An antibody Fv against a Plasmid pRiA4b Orf3-like protein from Massilia

The surface covered by the binder combined a helical stretch, parts of neighbouring strands and several loops, and presented both charged and nonpolar side chains. It belonged to a Plasmid pRiA4b Orf3-like domain-containing protein from Massilia, and the binder was an antibody Fv. All structures and outcomes described here came from computation, and none was measured in an assay.

Target sequence: MSGIFTMVIECVGGRHFKEPYQFVLDVPVESTLGDLASYILGMLDFEDDDHLDEFYLANGTHGKKTWFTPDGEWDEDDAHVTDIRLSKIFPLPKHKKLYYFYDFGASWCFQITKQGRQTAALAANRYPCIVSETGAKPKEFGDNEDWD

Starting design: VH: DVQLQESGPSLVKPSQTLSLTCSVTGDSITSGFWSWIRKFPGNRLEYMGYVIDQGITGYNPSLKSRISITRDTSKNQYYLDLNSVTTEDTATYYCANETKFYWGQGTLVTVSA VL: DIVLTQSPATLSVTPGNSVSLSCRASQSRFYGYHWYQQKSHESPRLLIKYTSYRASGIPSRFRGRGRGTRFRLSINSVETEDFGMYFCQQMSPTISTFGGGTKLEIK

In silico complex, binder last:
């Protein structure tokens, strides 16, 4: 029986960030942080190159960062932060929020919160799936373009 | 214990319609993702399409003009119709529920004059 | 359209040795990734769901991992029952895609 987390992802920063934007995903609790990054970038239709990125905890967008210890104590050579499962991350420590930072040049920053309790997967759904989307999707490279 | 069983002809002539039945026991097809998947000679798998709640379907774009997936909830069966077949449609056909990870045993269908 | 490229196409191994099978996606998209084993005349058997989560009853010698567009299935100390085809799958809300498969055979 698979469990589902409802994740609210809000764009909270970036060189080209101009307007409020958020979306809500239902994702398997077995998903990793790497999976979540892929879901976010795929939802936004950002290029999926190997740009530098990171996940961290903080009290707010400009708060002091706390980074994760890689999962996989038994096989340290293969351990990576993006291998950590969401089920090991939530619930977050008191007063902390999860942030995803992508492309240090463009400085895209997304605040991630879990809405409600874990729920059961619905038989009619494939996961991950989109629950809602609010606002206009940001353009990865900005609005100032001489191109269509 | 959930079982999916494919049935239908093992030989179909070119230009005809390939029609298969998936019979499901141990679970109800009224909800969930119920799919057709095929494996070609040479071991390539191709996802064909699905039927879900209320009879809503989705199809692989490469097959969209030729495929139809339907169901009969009173018989707990769902169906594949593939129109205008050619020899390139020769494959082992599986029914499956991918979200629960159940697969039928597969049925080989040969398209030959 | 997403393409999954599996490599190598064929992998010959002596039982007891360890192997790693590769699956690469043409794009990093909003998908779940799974691994299946298929032996001759059998249906596909789920090994790993959502990149790294072993399915019920799957031996711990099978490990999945990956990120972005690069995913791997590792088999530590291959056993004789492990020979067969291995497929990766990406499962979207609508259409699934399968890789071309890797045949694991005895050396």
């Amino acid at each position: 029986m698979s469990g589902i987390f409802t994740m609210v992802i809000e764009c909270v920063g970036g060189r080209h960030f101009k307007e409020p934007y958020q979306f809500v995903l239902d994702v398997p609790v077995e998903s990793t942080l790497g999976d979540l990054a892929s879901y976010i970038l795929g939802m936004l239709d950002f290029e999926d190159d190997d740009h530098l990125d990171e996940f961290y905890l903080a009290n707010g967008t400009h708060g002091k960062k706390t980074w994760f210890t890689p999962d996989g104590e038994w096989d340290e050579d293969d351990a990576h932060v993006t291998d950590i499962r969401l089920s090991k991350i939530f619930p977050l420590p008191k007063h902390k929020k999860l942030y995803y930072f992508y492309d240090f040049g463009a400085s895209w920053c997304f605040q991630i919160t879990k809405q409600g309790r874990q729920t059961a997967a619905l038989a009619a759904n494939r996961y991950p799936c989109i629950v809602s989307e609010t606002g206009a999707k940001p353009k990865e490279f900005g609005d100032n373009e001489d191109w269509d | 214990d959930v079982q999916l069983q494919e049935s239908g002809p093992s030989l179909v002539k070119p230009s005809q319609t390939l029609s298969l039945t998936c019979s499901v026991t141990g679970d109800s097809i009224t909800s969930g993702f119920w799919s057709w998947i095929r494996k070609f000679p040479g071991n390539r798998l191709e996802y064909m399409g699905y039927v879900i709640d209320q009879g809503i379907t989705g199809y692989n774009p490469s097959l969209k003009s030729r495929i139809s997936i339907t169901r009969d909830t009173s018989k707990n069966q769902y169906y594949l119709d593939l129109n205008s077949v050619t020899t390139e449609d020769t494959a082992t056909y599986y029914c499956a529920n991918e979200t629960k990870f159940y697969w039928g045993q597969g049925t080989l269908v040969t398209v030959s004059a | 359209d997403i393409v999954l490229t599996q490599s190598p196409a064929t992998l010959s191994v002596t039982p007891g040795n360890s192997v790693s099978l590769s699956c690469r996606a043409s794009q990093s998209r909003f998908y779940g990734y799974h691994w299946y084993q298929q032996k001759s005349h059998e249906s596909p058997r789920l090994l790993i769901k959502y990149t790294s989560y072993r399915a019920s009853g799957i031996p711990s010698r099978f490990r999945g991992r990956g990120r972005g567009t690069r995913f791997r299935l590792s088999i530590n100390s291959v056993e004789t029952e492990d020979f067969g085809m291995y497929f990766c799958q990406q499962m979207s809300p609508t259409i699934s895609t399968f890789g071309g498969g890797t045949k694991l055979e005895i050396k």

Numbering runs sequentially along each chain, without an antibody numbering scheme. Binder residues are marked heavy or light, and unmarked residues belong to the target. Each step was made on, and compared with, the current lead, meaning the best design up to that point.

Step 1. The predicted outcome of light S92R for engagement of the target was a loss. Light Ser92, in CDR-L3, had hydrogen-bonded through its backbone to Arg126, whereas the variant could not be placed reliably on the target. Arginine could in principle make the same backbone bond, so its bulk, or its positive charge beside another arginine, was the likelier problem.

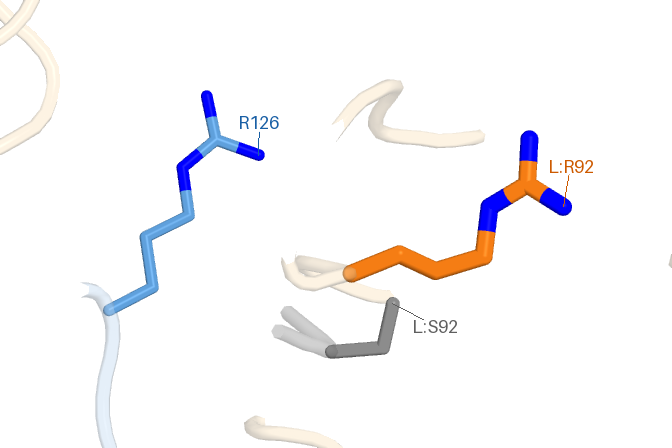
Light S92R beside Arg126, with the old side chain in gray, the new one in orange and the target in blue. Only one of the repeated predictions is pictured each time, with dashes for its possible hydrogen bonds; the text follows the consensus of the predictions, so the two can differ.

Step 2. The light S52R variant was predicted to bind far less tightly than the current lead. The backbone of light Ser52, in CDR-L2, had formed a hydrogen bond with Arg85, and no dependable arrangement emerged after the replacement. A long side chain may have lacked room here, perhaps with added repulsion from Arg85.

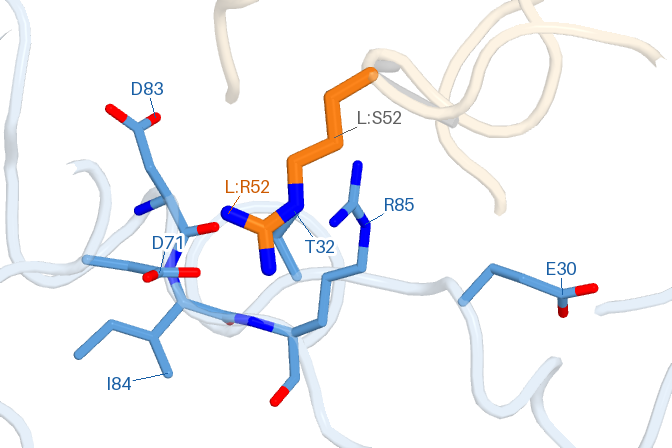
Light S52R laid onto the earlier design's pose, with Glu30, Thr32, Asp71, Asp83, Ile84 and Arg85.

Step 3. In the heavy G32V variant, modelled recognition of the target was poorer. Heavy Gly32, in CDR-H1, had only grazed Ala123 and Ala124, and with valine the binding geometry became uncertain. Such faint contacts explained little, although a branched residue could have crowded the site or restricted the loop's backbone.

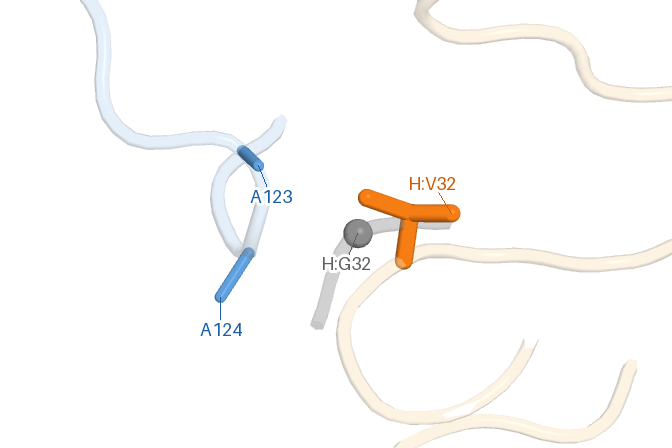
Heavy G32V near Ala123 and Ala124.

Step 4. The variant combining heavy I52V with light F30L+Y50V was expected to bind less tightly than the current lead. Heavy Ile52 (CDR-H2) had brushed Ala124, light Phe30 (CDR-L1) had lain against Leu25, Tyr39, Pro128, Cys129 and Ile130, and light Tyr50 (CDR-L2) had rested on Pro28. The variant yielded no trustworthy complex. Each replacement shortened a side chain and may have thinned the packing, but none could be blamed individually. The starting design remained the lead.

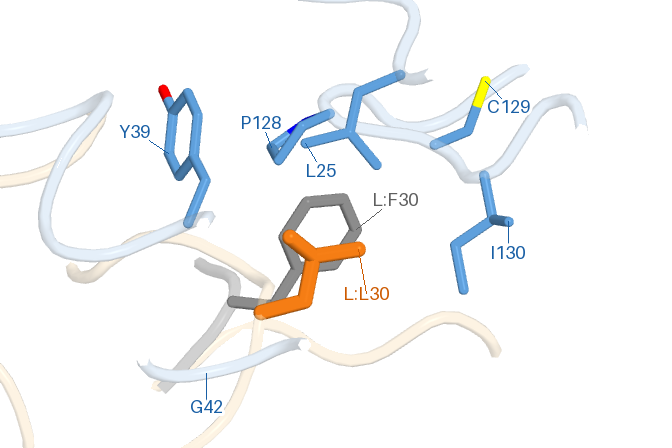
Light F30L among Leu25, Tyr39, Gly42, Pro128, Cys129 and Ile130.

Step 5. Heavy T99N brought a predicted improvement in engagement. In CDR-H3, heavy Thr99 had leaned on Arg126, while the asparagine hydrogen-bonded to the backbone of Ala123. An amide suits an exposed loop backbone, which probably helped. Elsewhere, light Ser52 gained a hydrogen bond to Asp35 and light Arg63 a salt bridge to Asp83, while light Lys49 parted from Glu30 and light Ser96 from Arg126. This variant became the current lead.

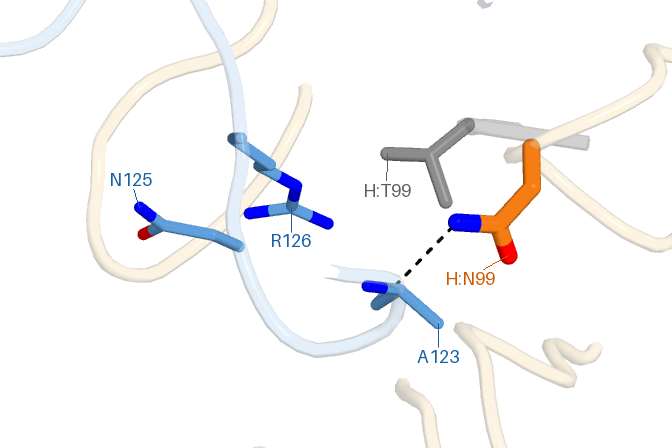
Heavy T99N with Ala123, Asn125 and Arg126.

Step 6. The light F30L+Y31I+T94S variant was computed to bind more tightly than the current lead. Light Leu30 kept the phenylalanine's largely nonpolar partners except Met43. Light Ile31, like the tyrosine, skimmed Pro128 and now also Tyr39, while light 94 in CDR-L3 stayed at the fringe of Arg126. These small differences did not explain the gain or single out a cause, but they showed that light 30 did not need an aromatic ring. All three replacements were carried forward.

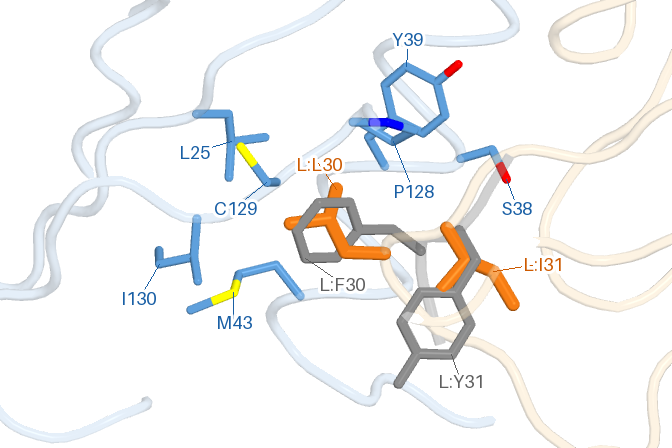
Light F30L+Y31I with Leu25, Ser38, Tyr39, Met43, Pro128, Cys129 and Ile130.

Step 7. In the light G32A variant, predicted recognition was better. This CDR-L1 position made only glancing contact with Tyr127 and Pro128, before and after. Elsewhere, heavy Ile52 settled against Ala124, light Tyr50 reached Glu30 and light Lys49 regained its salt bridge to Glu30, although light Ser52 lost its bond to Asp35. The benefit may have been indirect, with alanine steadying the loop. The replacement was kept.

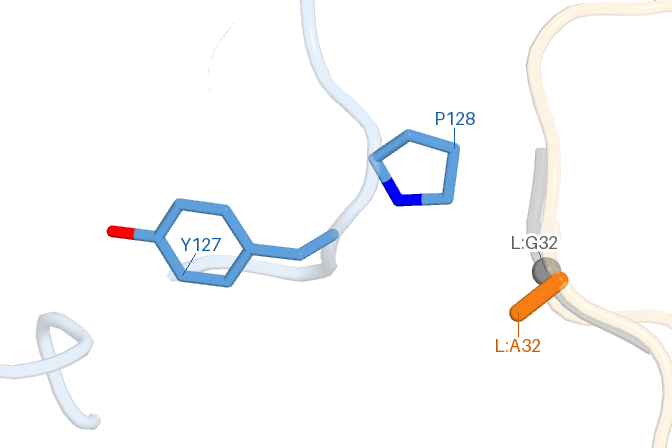
Light G32A beside Tyr127 and Pro128.

Step 8. The light Y53I variant was expected to bind about as well as the current lead. Light Tyr53, in CDR-L2, had lain against Glu30 and Arg85, and isoleucine retained only Glu30. Packing gained by heavy Asn99, light Tyr50 and light Thr51 may have offset losses at Ala124 and Cys129. The ring appeared dispensable, but the lead kept its tyrosine.

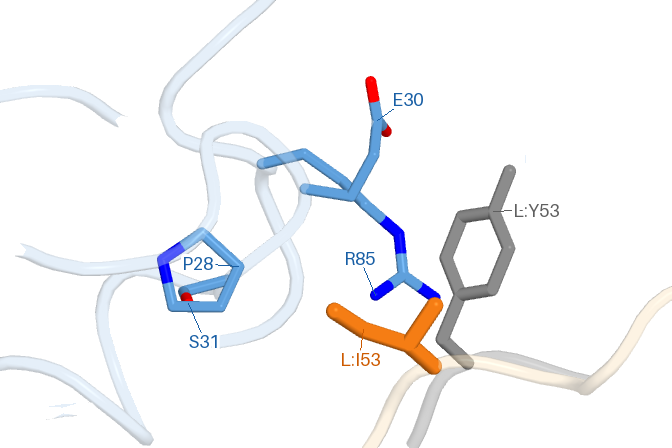
Light Y53I with Pro28, Glu30, Ser31 and Arg85.

Step 9. For heavy E98D, the computed outcome was a large loss of engagement. Both acids formed a salt bridge from CDR-H3 to Arg126, so charge alone was not enough. New contacts appeared, including a bond from heavy Asn99 to the Asn125 backbone, but heavy Ile52 and heavy Asp53 left Ala124, and light Arg67 lost packing against Asp48. The shorter aspartate may have held its partner only at the expense of the surrounding fit.

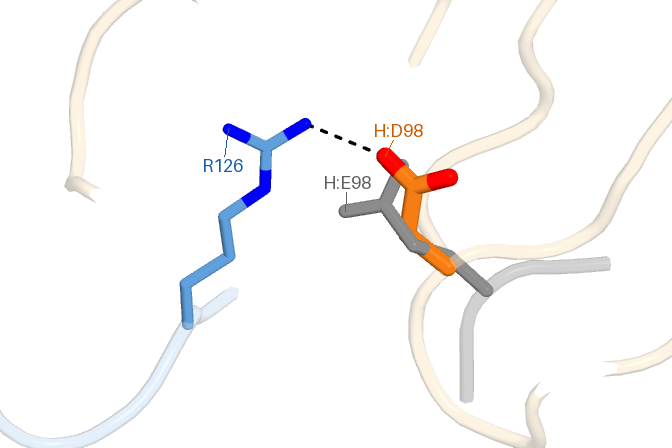
Heavy E98D facing Arg126.

Step 10. The heavy F33L variant was predicted to bind much less tightly than the current lead. Heavy Phe33, in CDR-H1, had spanned Ala124, Asn125 and Arg126, whereas leucine reached only Arg126. Heavy Asp53 also lost Ala124, and a hydrogen bond from light Thr51 to Asp35 did not compensate. The broad, flat ring seemed to cover this loop in a way that leucine could not.

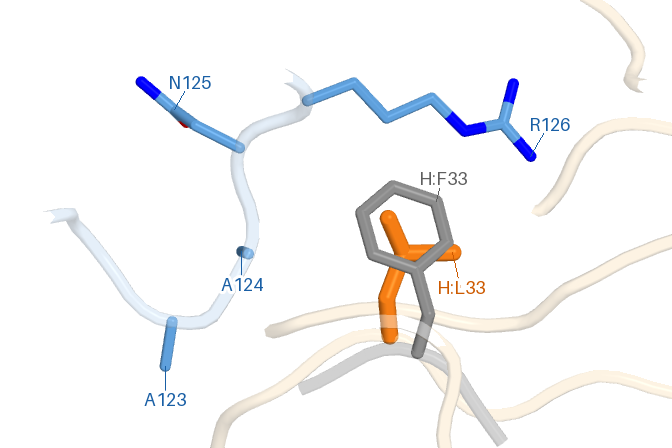
Heavy F33L against Ala123, Ala124, Asn125 and Arg126.

Step 11. In the light Y53W variant, modelled recognition was poorer. Tryptophan kept the tyrosine's contact with Glu30 but exchanged Arg85 for Ser2. Light Lys49 and light Tyr50 both lost Glu30, and heavy Ile52 lost Ala124. Since isoleucine had given up Arg85 without penalty, disturbance of neighbours by the larger ring was the more plausible cause.

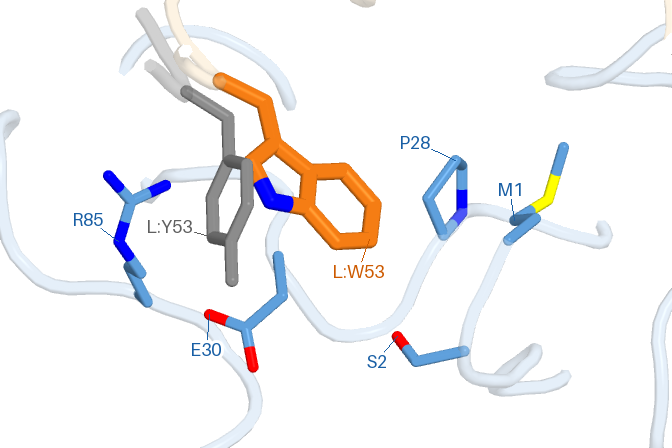
Light Y53W with Met1, Ser2, Pro28, Glu30 and Arg85.

Step 12. The light T51I variant was expected to bind more tightly than the current lead. Light Thr51, in CDR-L2, by now scarcely met Asp35, while isoleucine fitted against both Asp35 and Tyr39, probably filling space along the helix. Light Ser52 switched its hydrogen bond from Arg85 to Asp35, light Arg63 paired with Asp83, and heavy Glu98 added packing against Arg126. Light Lys49 and light Tyr50 lost Glu30. The variant became the current lead.

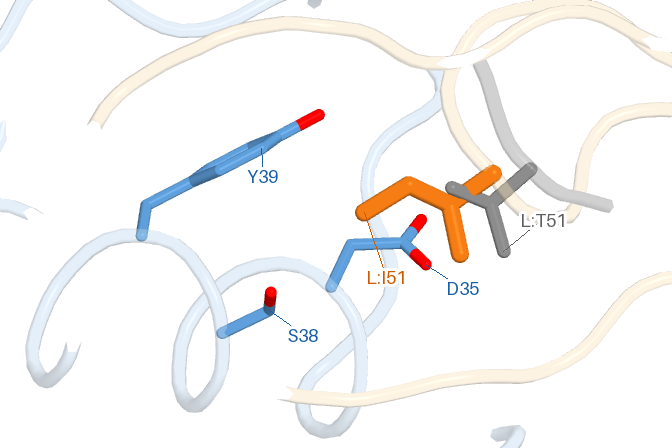
Light T51I with Asp35, Ser38 and Tyr39.

Step 13. The predicted result of light S52H was a large loss of engagement. Serine had hydrogen-bonded to Asp35, but histidine found no lasting partner and the binder shifted on the target. Packing was lost between heavy Glu98 and Arg126, light Leu30 and Ile130, and light Tyr50 and Pro28. Together with the earlier arginine, this suggested a site with room only for a small residue.

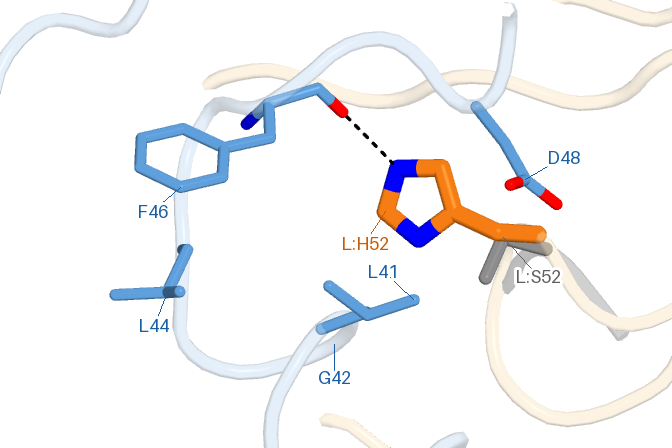
Light S52H, with the old binder laid onto the new pose, shown with Leu41, Gly42, Leu44, Phe46 and Asp48.

Step 14. The variant combining heavy F33E with light M91Q+S92E was computed to bind far less tightly than the current lead. Heavy Phe33 had covered Ala124 through Arg126, light Met91 (CDR-L3) had flanked Arg126, and light Ser92 had bonded to it through the backbone. No credible complex was obtained. Extra acids apparently could not substitute for packing around this arginine, though the three effects were not separable.

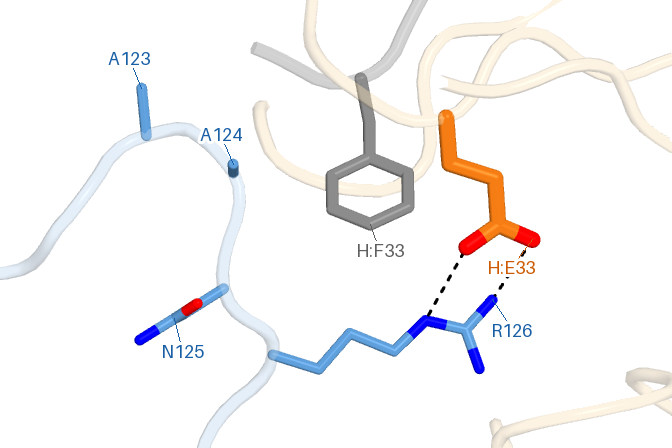
Heavy F33E with Ala123, Ala124, Asn125 and Arg126.

The best design overall was that of step 12, carrying heavy T99N and light F30L+Y31I+G32A+T51I+T94S. Its predicted binding was far better than that of the starting design, and its interface was modelled with confidence.

Final design: VH: DVQLQESGPSLVKPSQTLSLTCSVTGDSITSGFWSWIRKFPGNRLEYMGYVIDQGITGYNPSLKSRISITRDTSKNQYYLDLNSVTTEDTATYYCANENKFYWGQGTLVTVSA VL: DIVLTQSPATLSVTPGNSVSLSCRASQSRLIAYHWYQQKSHESPRLLIKYISYRASGIPSRFRGRGRGTRFRLSINSVETEDFGMYFCQQMSPSISTFGGGTKLEIK

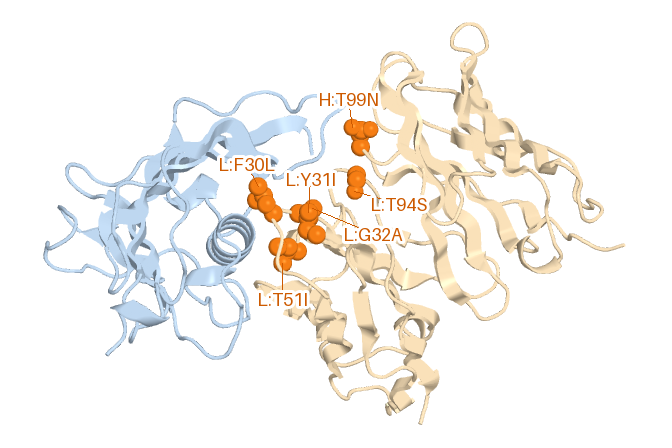
The whole final complex, with the target in pale blue, the binder in pale orange and side chains differing from the start as orange spheres.

The predictions favored a close fit around the loop bearing Arg126: an aromatic ring at heavy 33, the reach of glutamate at heavy 98 and an amide at heavy 99, with heavy Tyr47, light Met91 and a small light Ser92 completing the site. On the helical side, they favored nonpolar residues at light 30 and light 51, both against Tyr39, and serine at light 52 to bond with Asp35. Alanine was preferred to glycine at light 32, and light 53 accepted tyrosine or isoleucine. Light framework arginines 63, 65, 67 and 70 formed salt bridges to an acidic set comprising Asp48, Asp53 and Asp83, but were never varied. The changes to avoid, by these predictions, were added bulk at heavy 32, light 52 and light 92, tryptophan at light 53, a shorter acid at heavy 98 and loss of the ring at heavy 33.